# Substitutions in a nanobody designed against a Luteitalea CdiI-domain protein

The target is a CdiI immunity protein domain-containing protein from Luteitalea sp.: MRSRKARTQGKRRRAKPVLVAVFPELTQVLQGYLHEDFGIEHGSAHEAIAAYRADASDEERARFNREVGRFLRMVHGARISAIRRILARDFRSAWAPRSVAELRSVLFDREDESKSL

The starting binder is a 119-residue nanobody: QVQLQESGGGLVQSGGSLRLSCAASRNISSFNRFGWYRQAPGNQRELVASIYKGGHTFYVDSVKGRFTISRDIAENTVYLQMNSLNPEDTAVYYCKGYAYEGYYFENYWGKGTQVTVSS

Computed backbone of the complex, before any changes:
Amino acid sequence: MRSRKARTQGKRRRAKPVLVAVFPELTQVLQGYLHEDFGIEHGSAHEAIAAYRADASDEERARFNREVGRFLRMVHGARISAIRRILARDFRSAWAPRSVAELRSVLFDREDESKSL
Amino acid sequence: QVQLQESGGGLVQSGGSLRLSCAASRNISSFNRFGWYRQAPGNQRELVASIYKGGHTFYVDSVKGRFTISRDIAENTVYLQMNSLNPEDTAVYYCKGYAYEGYYFENYWGKGTQVTVSS
């Protein structure tokens, strides 16, 4: 019986569980609001997220907040360059945060952070 | 496959009005965002206005107060009302839709409609 070397290539062609499947609300924000025109439309990544939060239902905002927490745990300790690759390649976002501090600042709701104080 | 078709372009005098329509082959409520773009000869295509599923709108400064983007879910159409037109608004106008296909948005463009504003 002959082993097929094409099986390895066929397994590479099968879709792995993609990050967007486990982060559906984060994907809608990263791709739908942090798109190639977000600077023109919103002025900044912070204001793009503010526009999402204004458009979103309470349920959508809650999902987004949970997914942000999960995402930040997943990338904990990663270099910002690796995170930028994930955002561009897996989420198809146009946003390239310059630091982990910027990443966290943009994705967290400052109003919610104030409330927890 | 999603198709977008613009209509309502034409020749109009300076100070006049036009209403552009963008008819979609799929329910427009399934789109995250629609945008109107324009391209004058020799220039790059530029954003004019956008509307998000949640109702948020954006306008570039040069059209604020003169142009209004809107949508009608029952007619499955996105509109651009253009008032107080001037010759600098002369361009081909394109509709762009962002539809969620599984886990990604895909971008769809119309073929464009010519708007010509005479002085």

The site is largely helical. It includes a hydrophobic patch at target V20 and A21, near R92, a stretch from Q28 to Y33, and a mostly polar cluster of H35, D37, E41 and H42. The nanobody's CDR3 covers the patch and the glutamines, while CDR1 and CDR2 face G32, Y33 and the cluster. Numbering is sequential along each chain and follows no antibody scheme. All structures and binding outcomes here are computed, not measured.

1. The first mutant carries Y100F in CDR3, where the tyrosine only grazes target Q28. For this binder, Y100F is predicted to be binding-neutral. The phenylalanine just brushes target T27, so the hydroxyl seems to have had little to do. The starting sequence remains the working design.

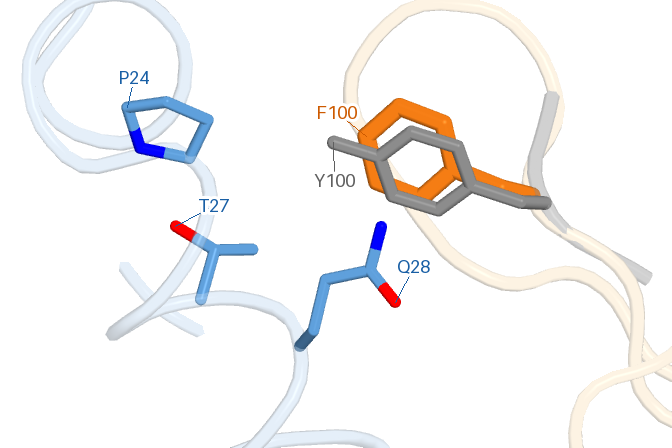
Y100F near target P24, T27 and Q28, with the old side chain gray, the new one orange and target residues blue. These views use one predicted model apiece and draw its polar contacts as dashes; the discussion ignores those that don't recur across predictions.

2. Binder N32, in CDR1, hydrogen-bonds to the backbone of target G32. Consider N32H, which tends to improve predicted binding. The histidine keeps that bond and lays its ring against target G32 and Y33. Glycine leaves the backbone exposed, which plausibly suits a flat, polar ring. N32H enters the working design.

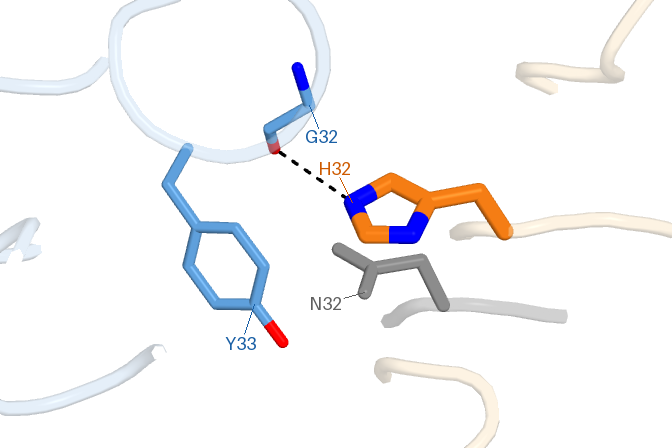
N32H beside target G32 and Y33.

3. This mutant combines S50N, E101D and Y104L. Binder S50 hydrogen-bonds to target E41, E101 has no lasting contact, and Y104 lies against target V20, Q31, D90, F91 and R92, bonding to the D90 backbone. The combination greatly weakens predicted binding and is dropped. N50 still bonds to E41, but L104 keeps only V20. The nanobody repositions, and its R33 loses salt bridges to target D37 and E41. No single substitution can be blamed.

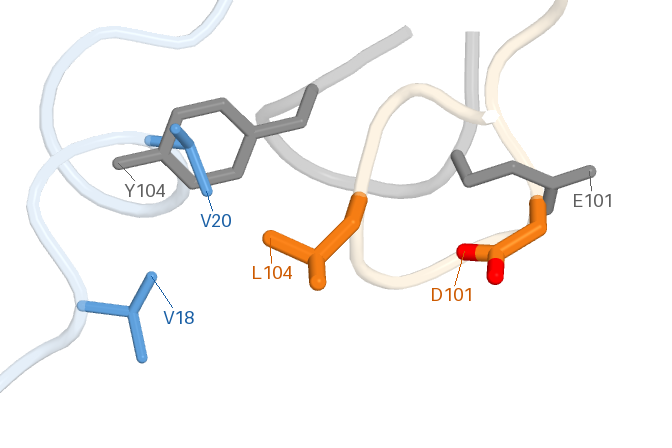
Y104L and E101D with target V18 and V20, the old binder laid onto the new pose.

4. Next come A99I, Y100F and F105L, all in CDR3. A99 and Y100 have no stable contact, while F105 covers target Q28, Q31 and G32 and bonds to Q31 through its backbone. For this binder, the trio is predicted to help binding. I99 stays off the target, L105 retains Q31 and the backbone bond, and F100 settles against Q28 and Q31. The smaller leucine may make room for that ring, though the credit belongs to the set. All three are carried forward.

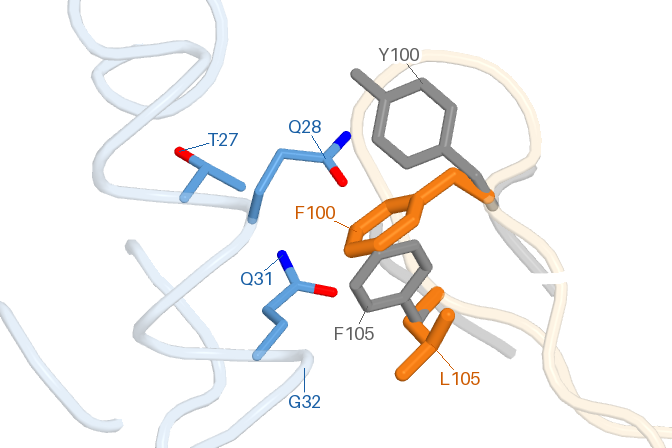
F105L and Y100F beside target T27, Q28, Q31 and G32.

5. Binder Y52, in CDR2, nestles among target Y33, E41 and H42 and hydrogen-bonds to H35, E41 and H42. Consider Y52H, which tends to worsen predicted binding. Histidine keeps the Y33 contact and the E41 bond but loses both target histidines, and binder H56 releases target A51 and D55. The shorter ring probably cannot span this polar pocket. Y52 stays.

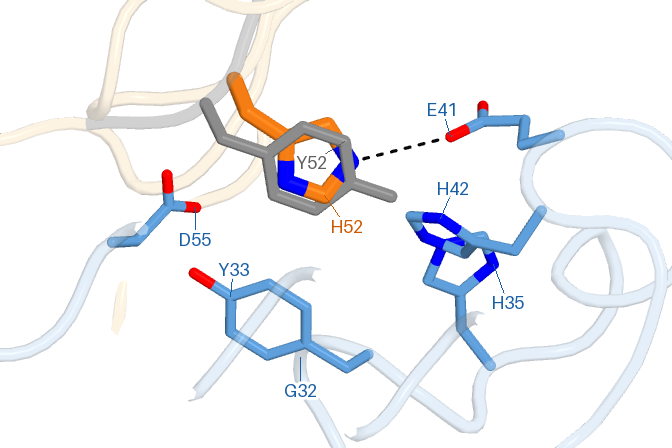
Y52H among target Y33, H35, E41 and H42.

6. T57I changes a CDR2 residue that makes no persistent contact with the target. The substitution improves predicted binding and joins the working design. Isoleucine makes no contact either, but neighbouring binder H56 now rests against target H42. The effect may be indirect, through the shape of the loop.

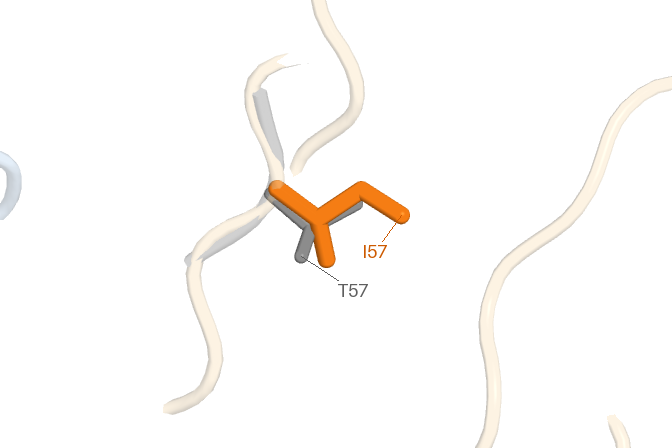
T57I, with no target residue close enough to be drawn.

7. Here the substitutions are G55P, F58L and Y104R. Binder G55 skims target D55, F58 lies over I40 and E41, and Y104 meets V20 and R92. For this binder, the set is predicted to hinder binding severely, and it is discarded. P55 presses against D55, L58 loses I40, and R104 leaves V20 and sits beside target R92. Repulsion between the arginines is a likely contributor, and proline may strain the CDR2 turn.

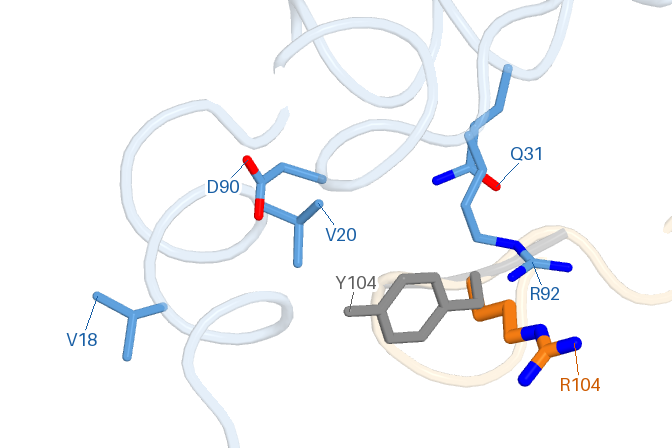
Y104R near target V20, Q31, D90 and R92.

8. Binder I99 does not engage the target. Consider I99L, which tends to leave predicted binding alone. Leucine also stays clear, and although binder R33 gains a hydrogen bond to target H35, the two isomers appear interchangeable. I99 is retained.

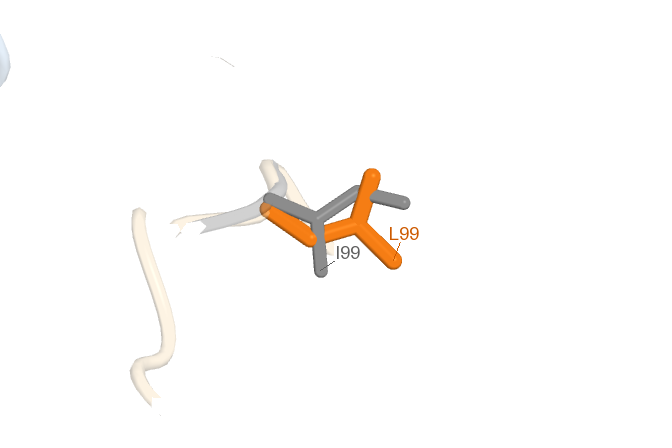
I99L, with no target residue near enough to appear.

9. This mutant has H32N, E106T and N107S. Binder H32 holds target G32 and Y33, E106 just reaches R92, and N107 has no regular partner. Together they have essentially no effect on predicted binding and are not adopted. N32 only grazes G32, and neither T106 nor S107 engages the target. Given the earlier gain from histidine, the contacts do not explain this tolerance; the other substitutions may compensate.

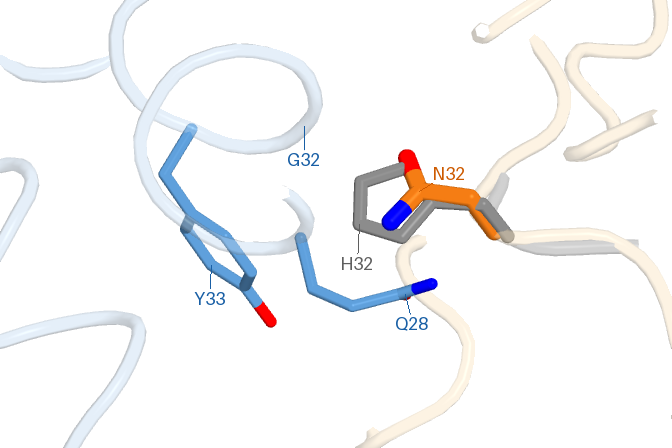
H32N near target Q28, G32 and Y33.

10. R33Y, S50K and Y103L come together. Binder R33 bonds to the target G32 backbone and leans on H35, and S50 bonds to E41. Binder Y103 covers target V20 and A21, with a backbone bond to Q31. For this binder, the combination is predicted to hinder binding badly and is set aside. K50 forms a salt bridge with E41 and L103 keeps the hydrophobic patch but loses the Q31 bond. Binder positions 32 and 33 both lose their bonds to target G32, perhaps because the tyrosine and lysine crowd CDR1.

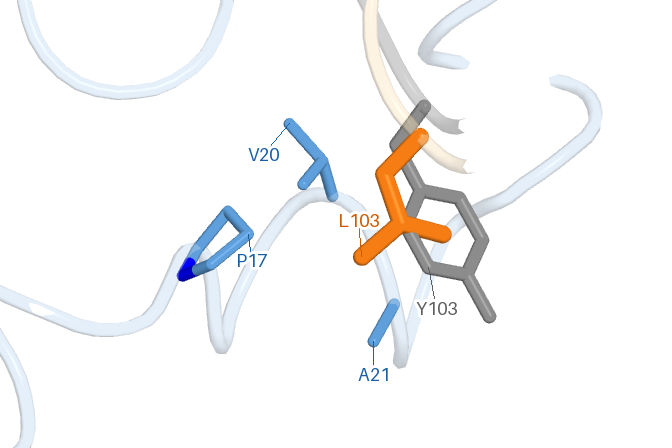
Y103L beside target P17, V20 and A21.

11. Now consider Y103L alone, replacing the ring over target V20 and A21; it tends to leave predicted binding unchanged. Leucine covers the same residues without the backbone bond to Q31, so hydrophobic contact seems sufficient. That points to R33Y, S50K or both for the previous loss. The working design keeps Y103.

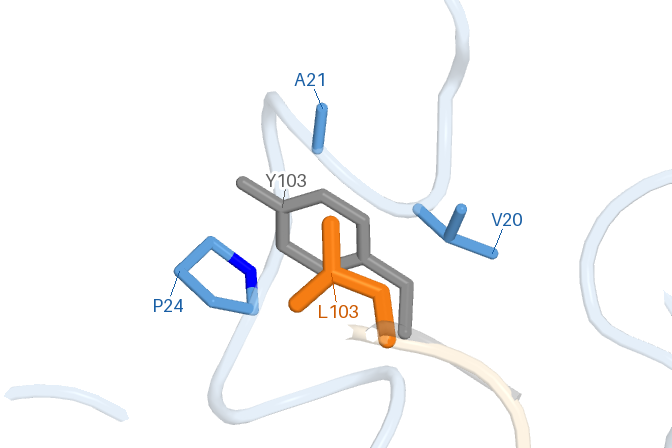
Y103L with target V20, A21 and P24.

12. The next mutant carries S50R, Y103F and L105S, altering the serine bonded to target E41, the tyrosine over V20 and A21, and the leucine against Q31. These substitutions sharply weaken predicted binding and are not kept. R50 makes salt bridges with target D37 and E41 and bonds to H35. However, F103 keeps only A21, S105 loses its hold on Q31, and binder H32 leaves target G32 and Y33. The added charge pairs apparently cannot offset the disturbed fit.

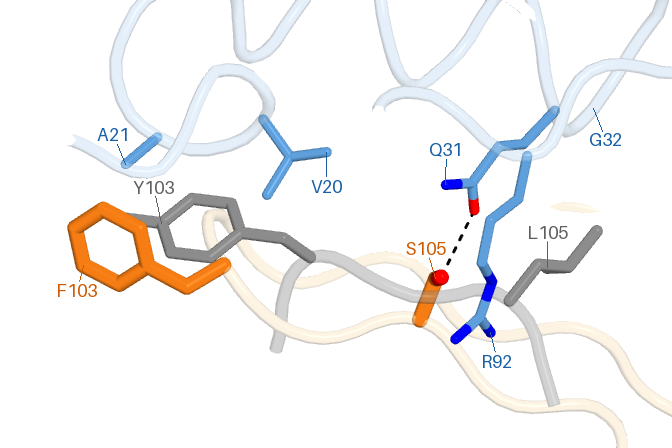
Y103F and L105S near target V20, A21, Q31, G32 and R92.

13. Y52L, G54R and F58Y all fall in CDR2. Y52 fills the polar pocket around target E41, G54 brushes target D55, and F58 covers I40 and E41. For this binder, the set is predicted to hinder binding, so it is dropped. R54 engages D55 and forms a salt bridge with target E60, and Y58 preserves the old contacts, but L52 touches only target Y33. Losing the tyrosine's hydrogen bonds is the likeliest cause, consistent with Y52H.

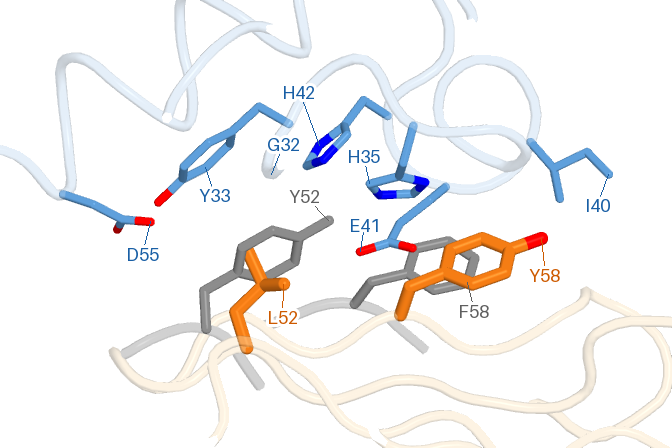
Y52L and F58Y with target Y33, H35, I40, E41 and H42.

14. Binder Y104 sits against target V20 and R92. Consider Y104F, which tends to make no difference to predicted binding. Phenylalanine keeps both contacts, suggesting that the hydroxyl is dispensable. The working design is unchanged.

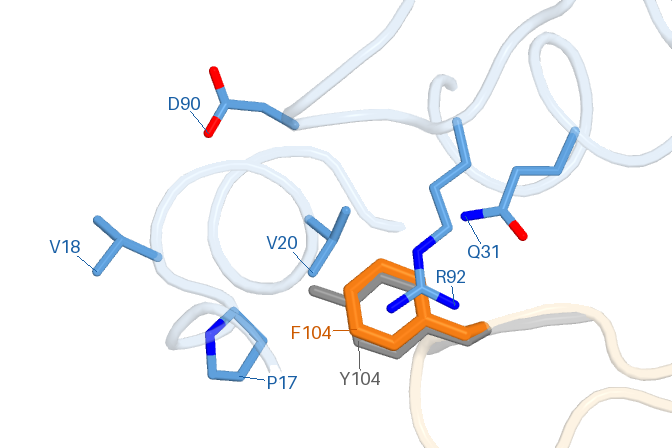
Y104F beside target V20, Q31, D90 and R92.

15. This mutant combines G54A, F100D and L105N. Binder G54 skims target D55, F100 lies against Q28 and Q31, and L105 holds Q31. The combination greatly weakens predicted binding and is abandoned. A54 meets D55 and N105 hydrogen-bonds to Q31, but D100 scarcely reaches Q28 and the nanobody moves on the target. The polar replacements probably fail to cover the glutamines as the hydrophobic pair did.

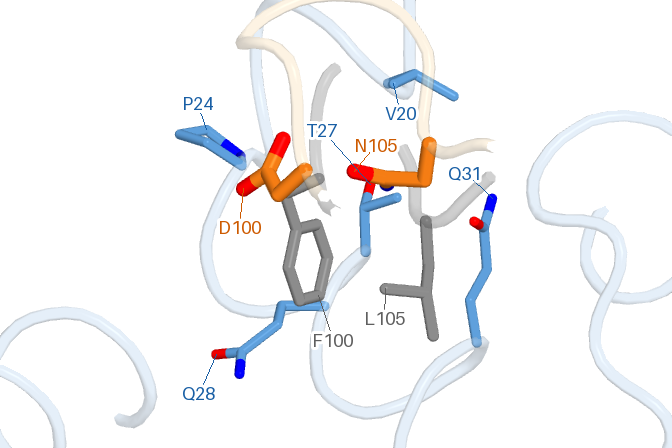
L105N and F100D near target T27, Q28 and Q31, the old binder laid onto the new pose.

16. F58V removes the ring that lies over target I40 and E41. For this binder, the substitution is predicted to be binding-neutral. Valine keeps E41 and gives up I40, so that contact seems to contribute little. F58 stays in the working design.

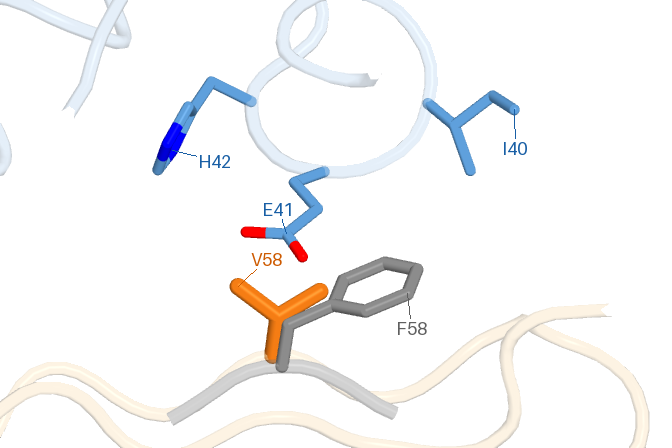
F58V beside target I40, E41 and H42.

17. Binder F58 covers target I40 and E41, Y104 meets V20 and R92, and L105 holds Q31. Consider F58M, Y104A and L105I, which together tend to worsen predicted binding. M58 loses I40, A104 only grazes Q31 and R92, and I105 keeps the leucine's contacts. Trimming two rings at once may cost too much, though no substitution is isolated. None is carried forward.

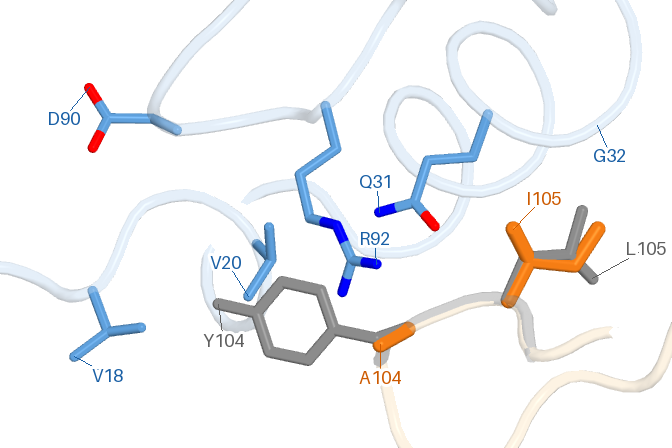
Y104A and L105I near target V20, Q31, G32 and R92.

18. Y104S replaces the tyrosine against target V20 and R92 with a small polar residue. It has no appreciable effect on predicted binding and is not adopted. Serine leaves V20 but hydrogen-bonds to R92, which may repay the loss. A ring is therefore not essential here, and its removal alone may not explain the earlier losses.

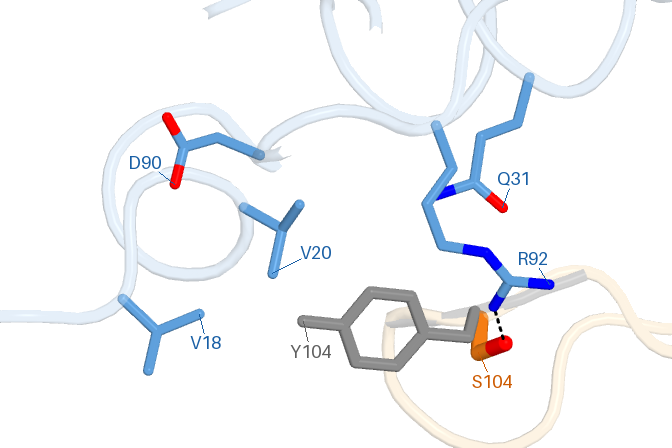
Y104S with target V20, Q31, D90 and R92.

The best design is the one reached in mutant 6, carrying N32H, T57I, A99I, Y100F and F105L. It is predicted to bind far better than the start, with a confidently modelled interface. Its sequence is: QVQLQESGGGLVQSGGSLRLSCAASRNISSFHRFGWYRQAPGNQRELVASIYKGGHIFYVDSVKGRFTISRDIAENTVYLQMNSLNPEDTAVYYCKGYIFEGYYLENYWGKGTQVTVSS

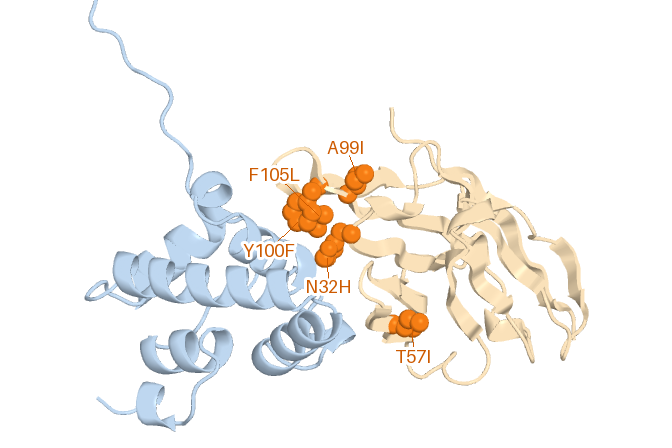
The final complex, with the target pale blue, the binder pale orange and side chains that differ from the start as orange spheres.

For this target, the predictions favor tyrosine at binder position 52, whose ring and hydroxyl reach target Y33, H35, E41 and H42, with a small serine at 50 bonding to E41. Every mutant with a larger residue at 50 fares much worse in the models, even with new salt bridges, though each also carries other substitutions. In CDR1 they favor H32 and R33 against the target G32 backbone, although the histidine's advantage depends on context. Isoleucine at binder 57 helps without touching the target.

In CDR3, the predictions favor hydrophobic side chains at 100 and 105 over target Q28 and Q31, and tyrosine or leucine at 103 over V20 and A21. Binder positions 58 and 104 are more forgiving when changed singly, accepting valine and phenylalanine or serine, respectively. They argue against shortening Y52 and, less certainly, against small polar residues at 100 and 105 or a positive charge beside target R92.